Mutations in a nanobody designed against a nuclear transport factor 2 family protein

The target is a nuclear transport factor 2 family protein from an unclassified Actinomadura, or possibly one domain of it. The site is a mostly helical surface, with exposed leucines among polar and charged residues and a loop alongside. All structures and outcomes here are computed predictions, untested by experiment.

Target sequence: MTSPVLTDQNRLLVLEAVSRFGASDIAGFTELLGEDFVSHNPRVAHDPATQSGRQAFADFLSGPGSAHLRDATVAAKHVLADDALVAVHTHVATPQGDLATVDLFRLDAGKIVEHWDVVQPVPEQVLHPHGMF

Starting nanobody: QVQLVESGGGLVQAGGSLRLSCAASGRAVSRITTGWFRQAPGKERDIVAAIFYGGGSTYYADSVKGRFTISRDNAKNTVYLQMNSLKPEDTAVYYCNALYIDDSSGRVVSSWGQGTQVTVSS

Predicted complex (target, then binder):
Amino acid sequence: MTSPVLTDQNRLLVLEAVSRFGASDIAGFTELLGEDFVSHNPRVAHDPATQSGRQAFADFLSGPGSAHLRDATVAAKHVLADDALVAVHTHVATPQGDLATVDLFRLDAGKIVEHWDVVQPVPEQVLHPHGMF
Amino acid sequence: QVQLVESGGGLVQAGGSLRLSCAASGRAVSRITTGWFRQAPGKERDIVAAIFYGGGSTYYADSVKGRFTISRDNAKNTVYLQMNSLKPEDTAVYYCNALYIDDSSGRVVSSWGQGTQVTVSS
Repeated sequence: MTSPVLTDQNRLLVLEAVSRFGASDIAGFTELLGEDFVSHNPRVAHDPATQSGRQAFADFLSGPGSAHLRDATVAAKHVLADDALVAVHTHVATPQGDLATVDLFRLDAGKIVEHWDVVQPVPEQVLHPHGMF
Repeated sequence: QVQLVESGGGLVQAGGSLRLSCAASGRAVSRITTGWFRQAPGKERDIVAAIFYGGGSTYYADSVKGRFTISRDNAKNTVYLQMNSLKPEDTAVYYCNALYIDDSSGRVVSSWGQGTQVTVSS
């Protein structure tokens, strides 16, 4: 294979993670994370002295701070990748309102090892016909 | 080890249709994520569509939404890309990719097919 195989693998791996997240398959999602996974999401509680980052993130996804996401419809809109990072722009539709998110994931050796996100509410009034996606 | 064989490429006039096939062996298509990628001459390879492990949710690039449909047939262990309303800019080599967790390492790996040429004439 002469193409940028790693970038393509990383893109598809992150889309797989988004699909598992959207299906509320928390165990399957966390299977894709490295044990020492680090999230920069400020709502994820993690004491590295007592638990792995993977377990901390799994706890967050099962806990009350993420309850609104478990009934969400999740649709990836744009995906950008290089050989280490994938950014995915996602529409998250919840009963409490829609979110526009960008999640950035770092990949290493076939695992997701680091994560950042930004989250913006989709308002009821968008002042143009283009939408947010 | 998963092995993939693409077929169904060819020459078609703009507005026409083709169906690409990706026949898999070594693992059930329901237990892998299958992606279709394409690469035009002088361009980077880009994702076109994917059908995911488990429940079969899908992803489509904006440039093909509403025109292309990815599906799988578990009995034939094959993933299809139905391409309708083809445009000259769809001309590319199309590659099938299988993404799965390697049993021995626990890490995600990919297998690629050899590619199949799609040419859309004006």

Numbering is sequential along each chain and follows no antibody scheme. Mutations are always in the 122-residue binder. Each mutant is made from and compared with the best design so far, called the incumbent.

Y59T shortens a CDR2 tyrosine that rests on target L15, A76 and V79. The mutant shows reduced predicted binding. T59 makes no lasting contact, probably because threonine cannot reach the nonpolar patch that the ring covers.

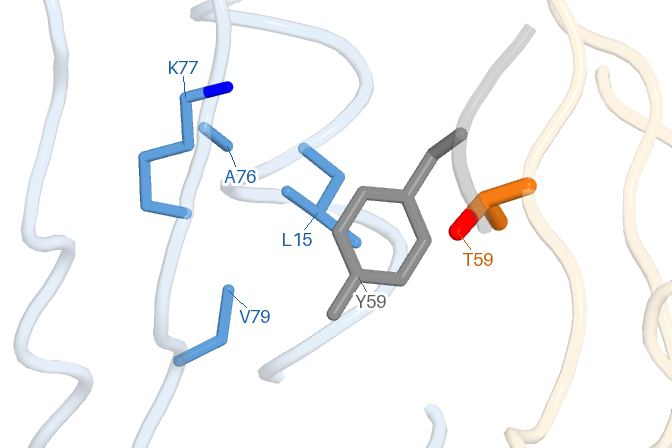
Y59T with target L15, A76 and V79, showing the old side chain in gray, the new one in orange and target residues in blue. In every panel, a dashed line is a polar contact in that particular model; the text follows the consensus of the predictions, so the two can differ.

R107Y/V108Y/S110D alters CDR3, where R107 lies against target A109 and hydrogen-bonds to its backbone. Binder V108 touches target L13 and G110, with backbone hydrogen bonds to target Q9 and G110, and binder S110 also bonds to that glutamine. Predicted affinity stands far below the incumbent's. No reliable pose emerges. Tyrosine may be too bulky at 108, where the backbones meet, but the three effects cannot be separated.

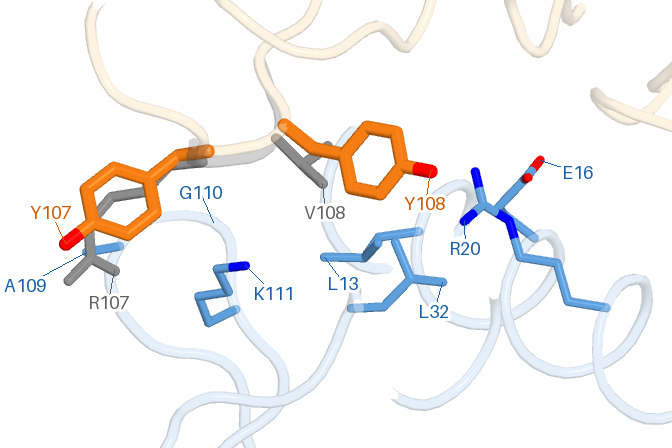
R107Y and V108Y laid onto the earlier design's pose, near target L13, A109 and G110.

F52Y adds a hydroxyl to a CDR2 ring lying across target L15, E16 and S19. The mutant's affinity is expected to sink far below the incumbent's. Its placement is uncertain, and one possible reason is that this spot on the helix cannot accommodate a longer side chain with a polar tip.

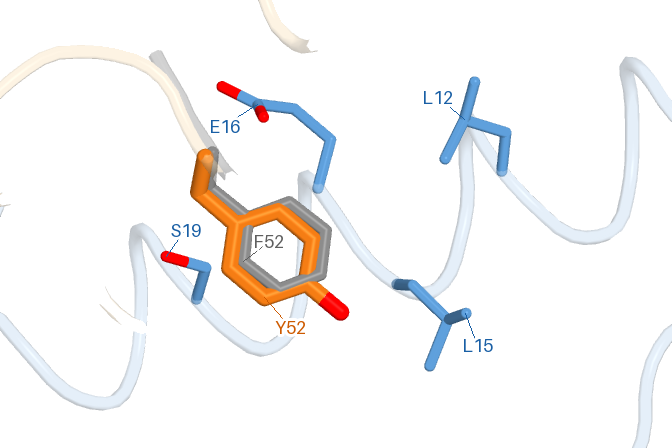
F52Y with target L12, L15, E16 and S19.

I101F puts an aromatic ring in place of a CDR3 isoleucine that touches target E31. In the prediction, the mutant performs worse than the incumbent. F101 finds no steady partner, and binder N97 leaves target L12. The ring may fit this loop poorly, though the contacts alone do not establish a cause.

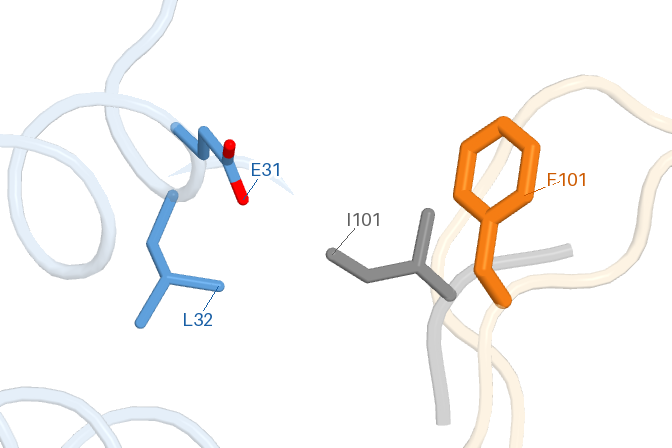
I101F beside target E31 and L32.

F52E/S57E/Y59E makes three CDR2 residues acidic: the two rings that meet target L15 and its neighbors, and a serine hydrogen-bonded to target S19. This binder is modelled to hold the target far more loosely. It has no dependable pose, plausibly because carboxylates cover nonpolar surface poorly and bring negative charge toward target E16.

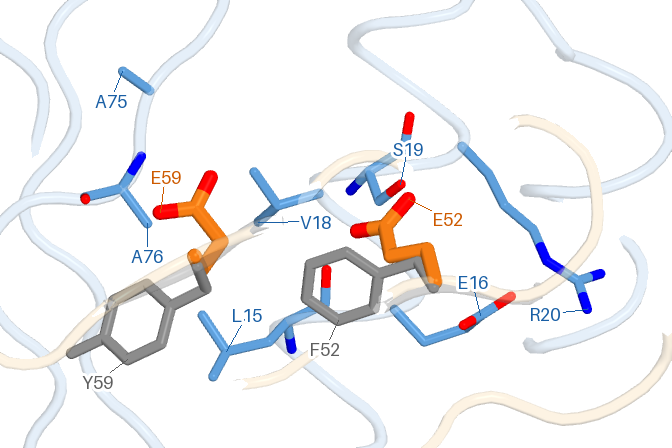
F52E and Y59E laid onto the earlier design's pose, near target L15, E16, S19 and A76.

Y59K puts a flexible, positive side chain in place of the ring on target L15, A76 and V79. The mutant shows greatly reduced predicted binding and cannot be placed with confidence. Together with Y59T, this suggests that the position needs a broad, largely nonpolar surface.

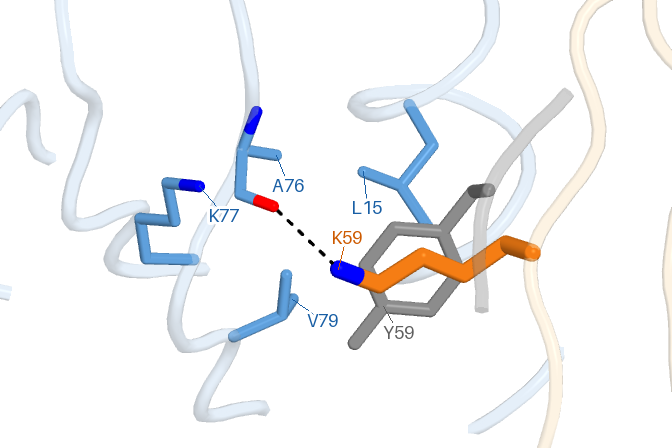
Y59K with target L15, A76, K77 and V79.

L99W enlarges a CDR3 leucine seated on target L12 and L13. Computed affinity stands below the incumbent's. W99 keeps both partners, but the binder shifts. New contacts form with target P4, D8 and L12, while binder R45 loses its salt bridge to target D8, and packing on target R11 and S19 disappears. The indole probably fits only by displacing the rest of the interface.

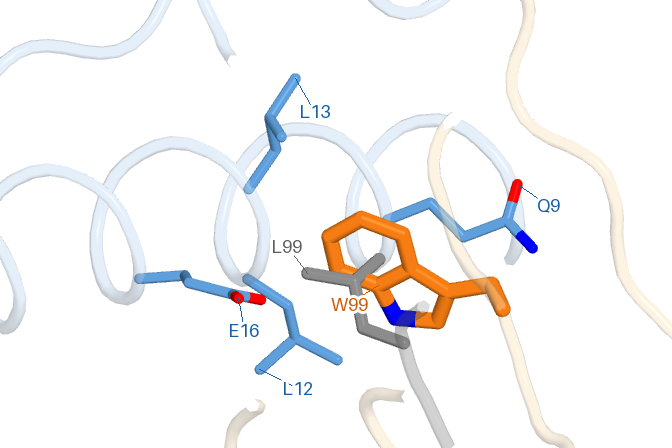
L99W with target Q9, L12, L13 and E16.

I101T/D103S/G106S places three small hydroxyl side chains in CDR3. Beforehand, I101 touches target E31, D103 has no steady partner, and the G106 backbone hydrogen-bonds to target K111. Affinity is expected to rise above the incumbent's, and this mutant replaces the starting design. S106 keeps the backbone bond, T101 and S103 make no lasting contact, and binder N97 leaves target L12. These contacts do not explain the gain, and no single mutation can be credited.

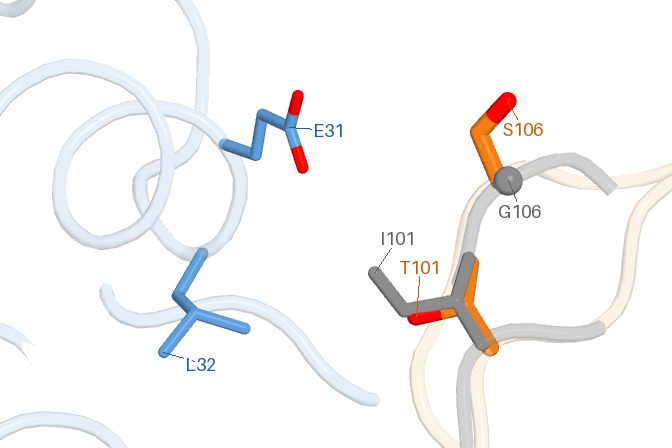
G106S and I101T with target E31 and L32.

G35F/S106W/R107D changes a CDR1 glycine that grazes target L12, along with the CDR3 residues bonded to target K111 and A109. The mutant is predicted to perform far worse than the incumbent. No trustworthy pose results. The two large rings may crowd the interface, and the charge reversal at 107 could also contribute.

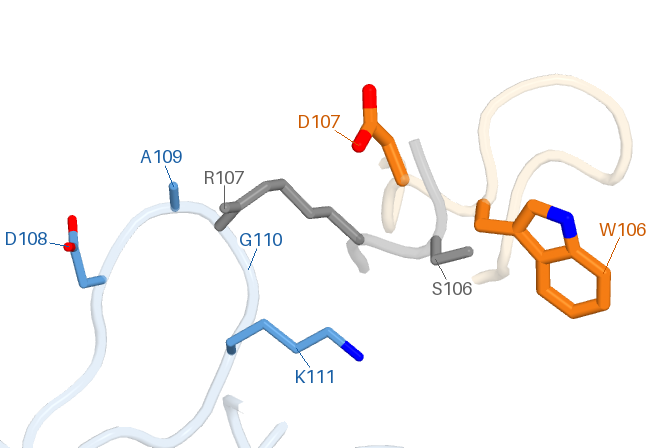
R107D and S106W laid onto the earlier design's pose, near target D108, A109, G110 and K111.

V108A trims the CDR3 valine that meets target L13 and G110 and bonds through its backbone to target Q9 and G110. This binder is modelled to hold the target more tightly and becomes the incumbent. Alanine retains all those contacts, and binder R107 now also rests on target G110. A smaller side chain may let the two loops settle together more easily.

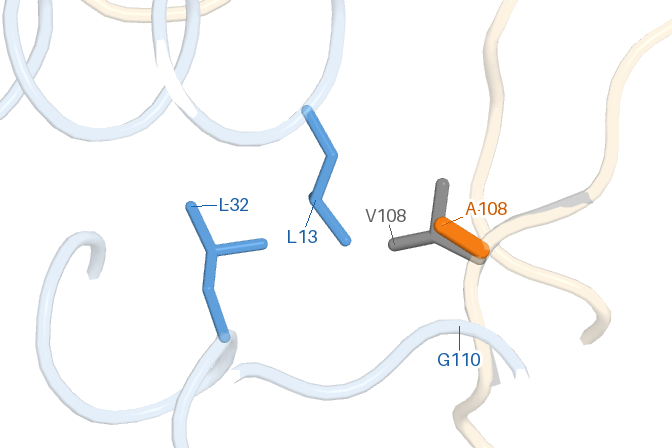
V108A with target L13, L32 and G110.

F52K/A108Q/S110L changes the ring on target L15, E16 and S19, the new alanine by target L13 and G110, and the serine bonded to target Q9. The mutant shows sharply reduced predicted binding. It adopts a different pose, in which K52 brushes target P95 to G97 and E124, Q108 skims target L99 and P121, and L110 sits on target G65. Disturbing CDR2 and CDR3 together probably costs the fit to the original site.

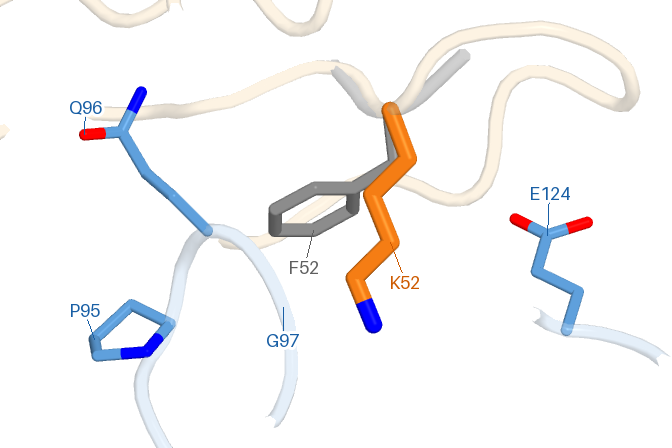
F52K with the old binder laid onto the new pose, near target P95, Q96, G97 and E124.

F52L exchanges the same ring on target L15, E16 and S19 for a branched aliphatic side chain. Predicted affinity stands above the incumbent's, so the mutation is carried forward. L52 keeps the same partners. The binder's G55 backbone gains a hydrogen bond to target S19 and its Y59 regains target A76, although its S110 loses a hydrogen bond to target Q9. Unlike tyrosine, glutamate or lysine, leucine is both compact and wholly nonpolar, which may seat CDR2 better on the helix.

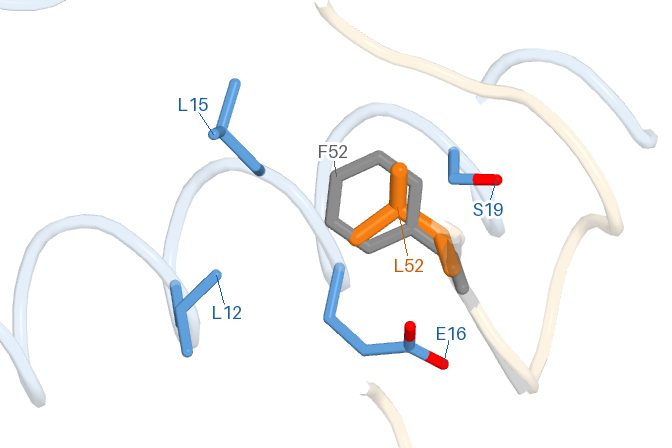
F52L with target L12, L15, E16 and S19.

Y53R introduces a positive charge at a CDR2 position whose backbone hydrogen-bonds to target E16. The mutant's affinity is expected to fall below the incumbent's. R53 keeps that bond but lies close to target R20, and binder G55 loses its bond to target S19. Repulsion between the arginines, with no salt bridge to offset it, is a likely cause.

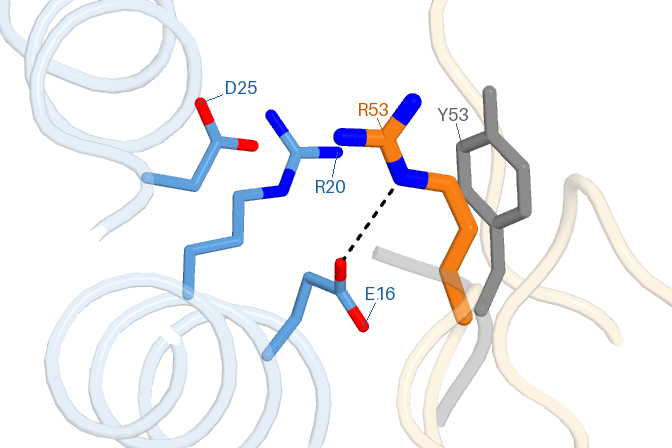
Y53R with target E16, R20 and D25.

A108Y/V109L/S110Q enlarges three consecutive CDR3 residues. A108 lies against target L13 and G110, both it and S110 bond to target Q9, and V109 only grazes that glutamine. In the prediction, the mutant performs far worse than the incumbent, and its pose is unresolved. Every mutant that enlarges position 108 fares badly, which suggests crowding, but each also changes position 110.

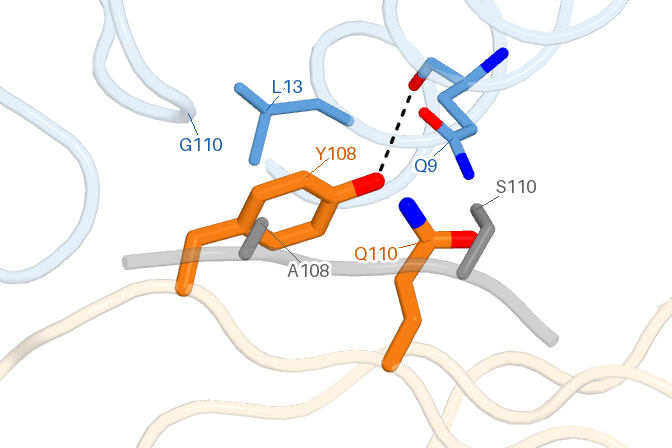
A108Y and S110Q with target Q9, L13 and G110.

Y53R/G54E/S106P changes two CDR2 residues whose backbones bond to target E16 and a CDR3 serine whose backbone bonds to target K111. This binder is modelled to hold the target more tightly and takes over as the incumbent. The pose shifts, and R53, still near target R20, now packs against it and forms salt bridges with target D25 and E31. E54 has no steady partner, and P106 only brushes target A109 and K111. Elsewhere, binder T33, E44 and R45 gain packing on target L12, P4 and V5, respectively, while binder F37 leaves target L12 and binder D46 and I47 leave target R11. Since Y53R alone is unfavorable, one or both companion mutations probably help the arginine reach its acidic partners.

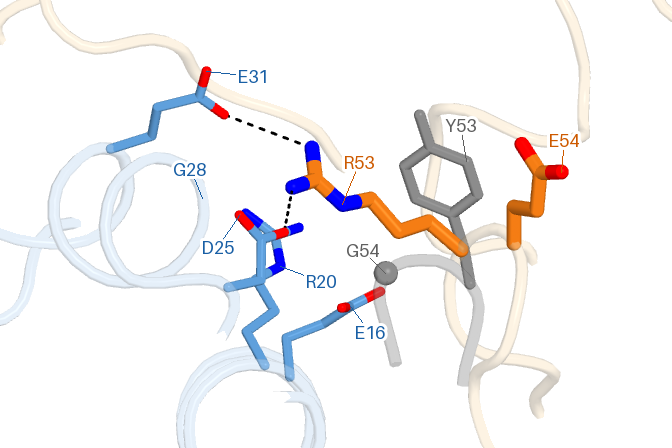
Y53R and G54E with target E16, R20, D25 and E31.

N97Q/L99M/D102N makes three conservative changes in CDR3. N97 hydrogen-bonds to target Q9, L99 rests on target Q9 and L13, and the D102 backbone bonds to target K111. The mutant shows greatly reduced predicted binding. Q97 and M99 both touch target Q9, but the hydrogen bond and the leucine contact are gone, while N102 keeps its backbone bond. Binder S110 also loses its bond to target Q9, and binder T101 comes off target K111. Exact side-chain length and shape seem to matter here, though no mutation is tested alone.

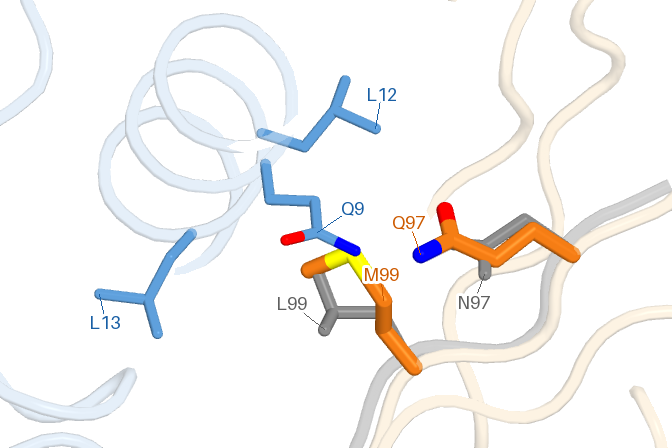
L99M and N97Q with target Q9, L12 and L13.

The best design overall carries F52L/Y53R/G54E/I101T/D103S/G106P/V108A relative to the start. It is predicted to bind far better than the starting nanobody, and its interface is modelled with confidence.

Final sequence: QVQLVESGGGLVQAGGSLRLSCAASGRAVSRITTGWFRQAPGKERDIVAAILREGGSTYYADSVKGRFTISRDNAKNTVYLQMNSLKPEDTAVYYCNALYTDSSSPRAVSSWGQGTQVTVSS

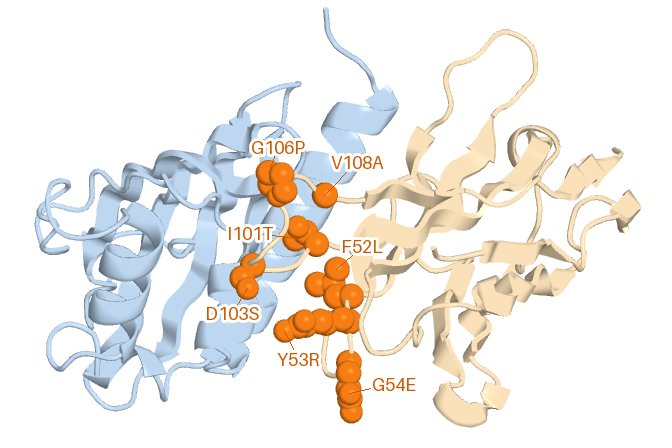
The whole final complex, with the target in pale blue, the binder in pale orange and side chains that differ from the start as orange spheres.

The predictions favor a binder that covers target L12, L13 and L15 with well-fitted, largely nonpolar side chains: leucine at 52 and 99 and tyrosine at 59, supported by binder T33, I47 and A50. Framework residues extend this surface over target P4, V5 and D8. In CDR3, they favor a small alanine at 108, where the backbone pairs with the target loop at A109 and G110, and short polar residues at 97 and 110 that hydrogen-bond to target Q9. Binder T101 and the nearby backbone hold target K111. Arginine at 53 is favored only alongside G54E/S106P, where it reaches target D25 and E31.

The predictions argue against polar or charged replacements at 52 and 59, aromatic bulk at 99 and 101, and an uncompensated positive charge beside target R20. On the less direct evidence of combined mutations, they also disfavor larger side chains at 108 and 110 and changes that break the hydrogen bonds to target Q9 from both 97 and 110.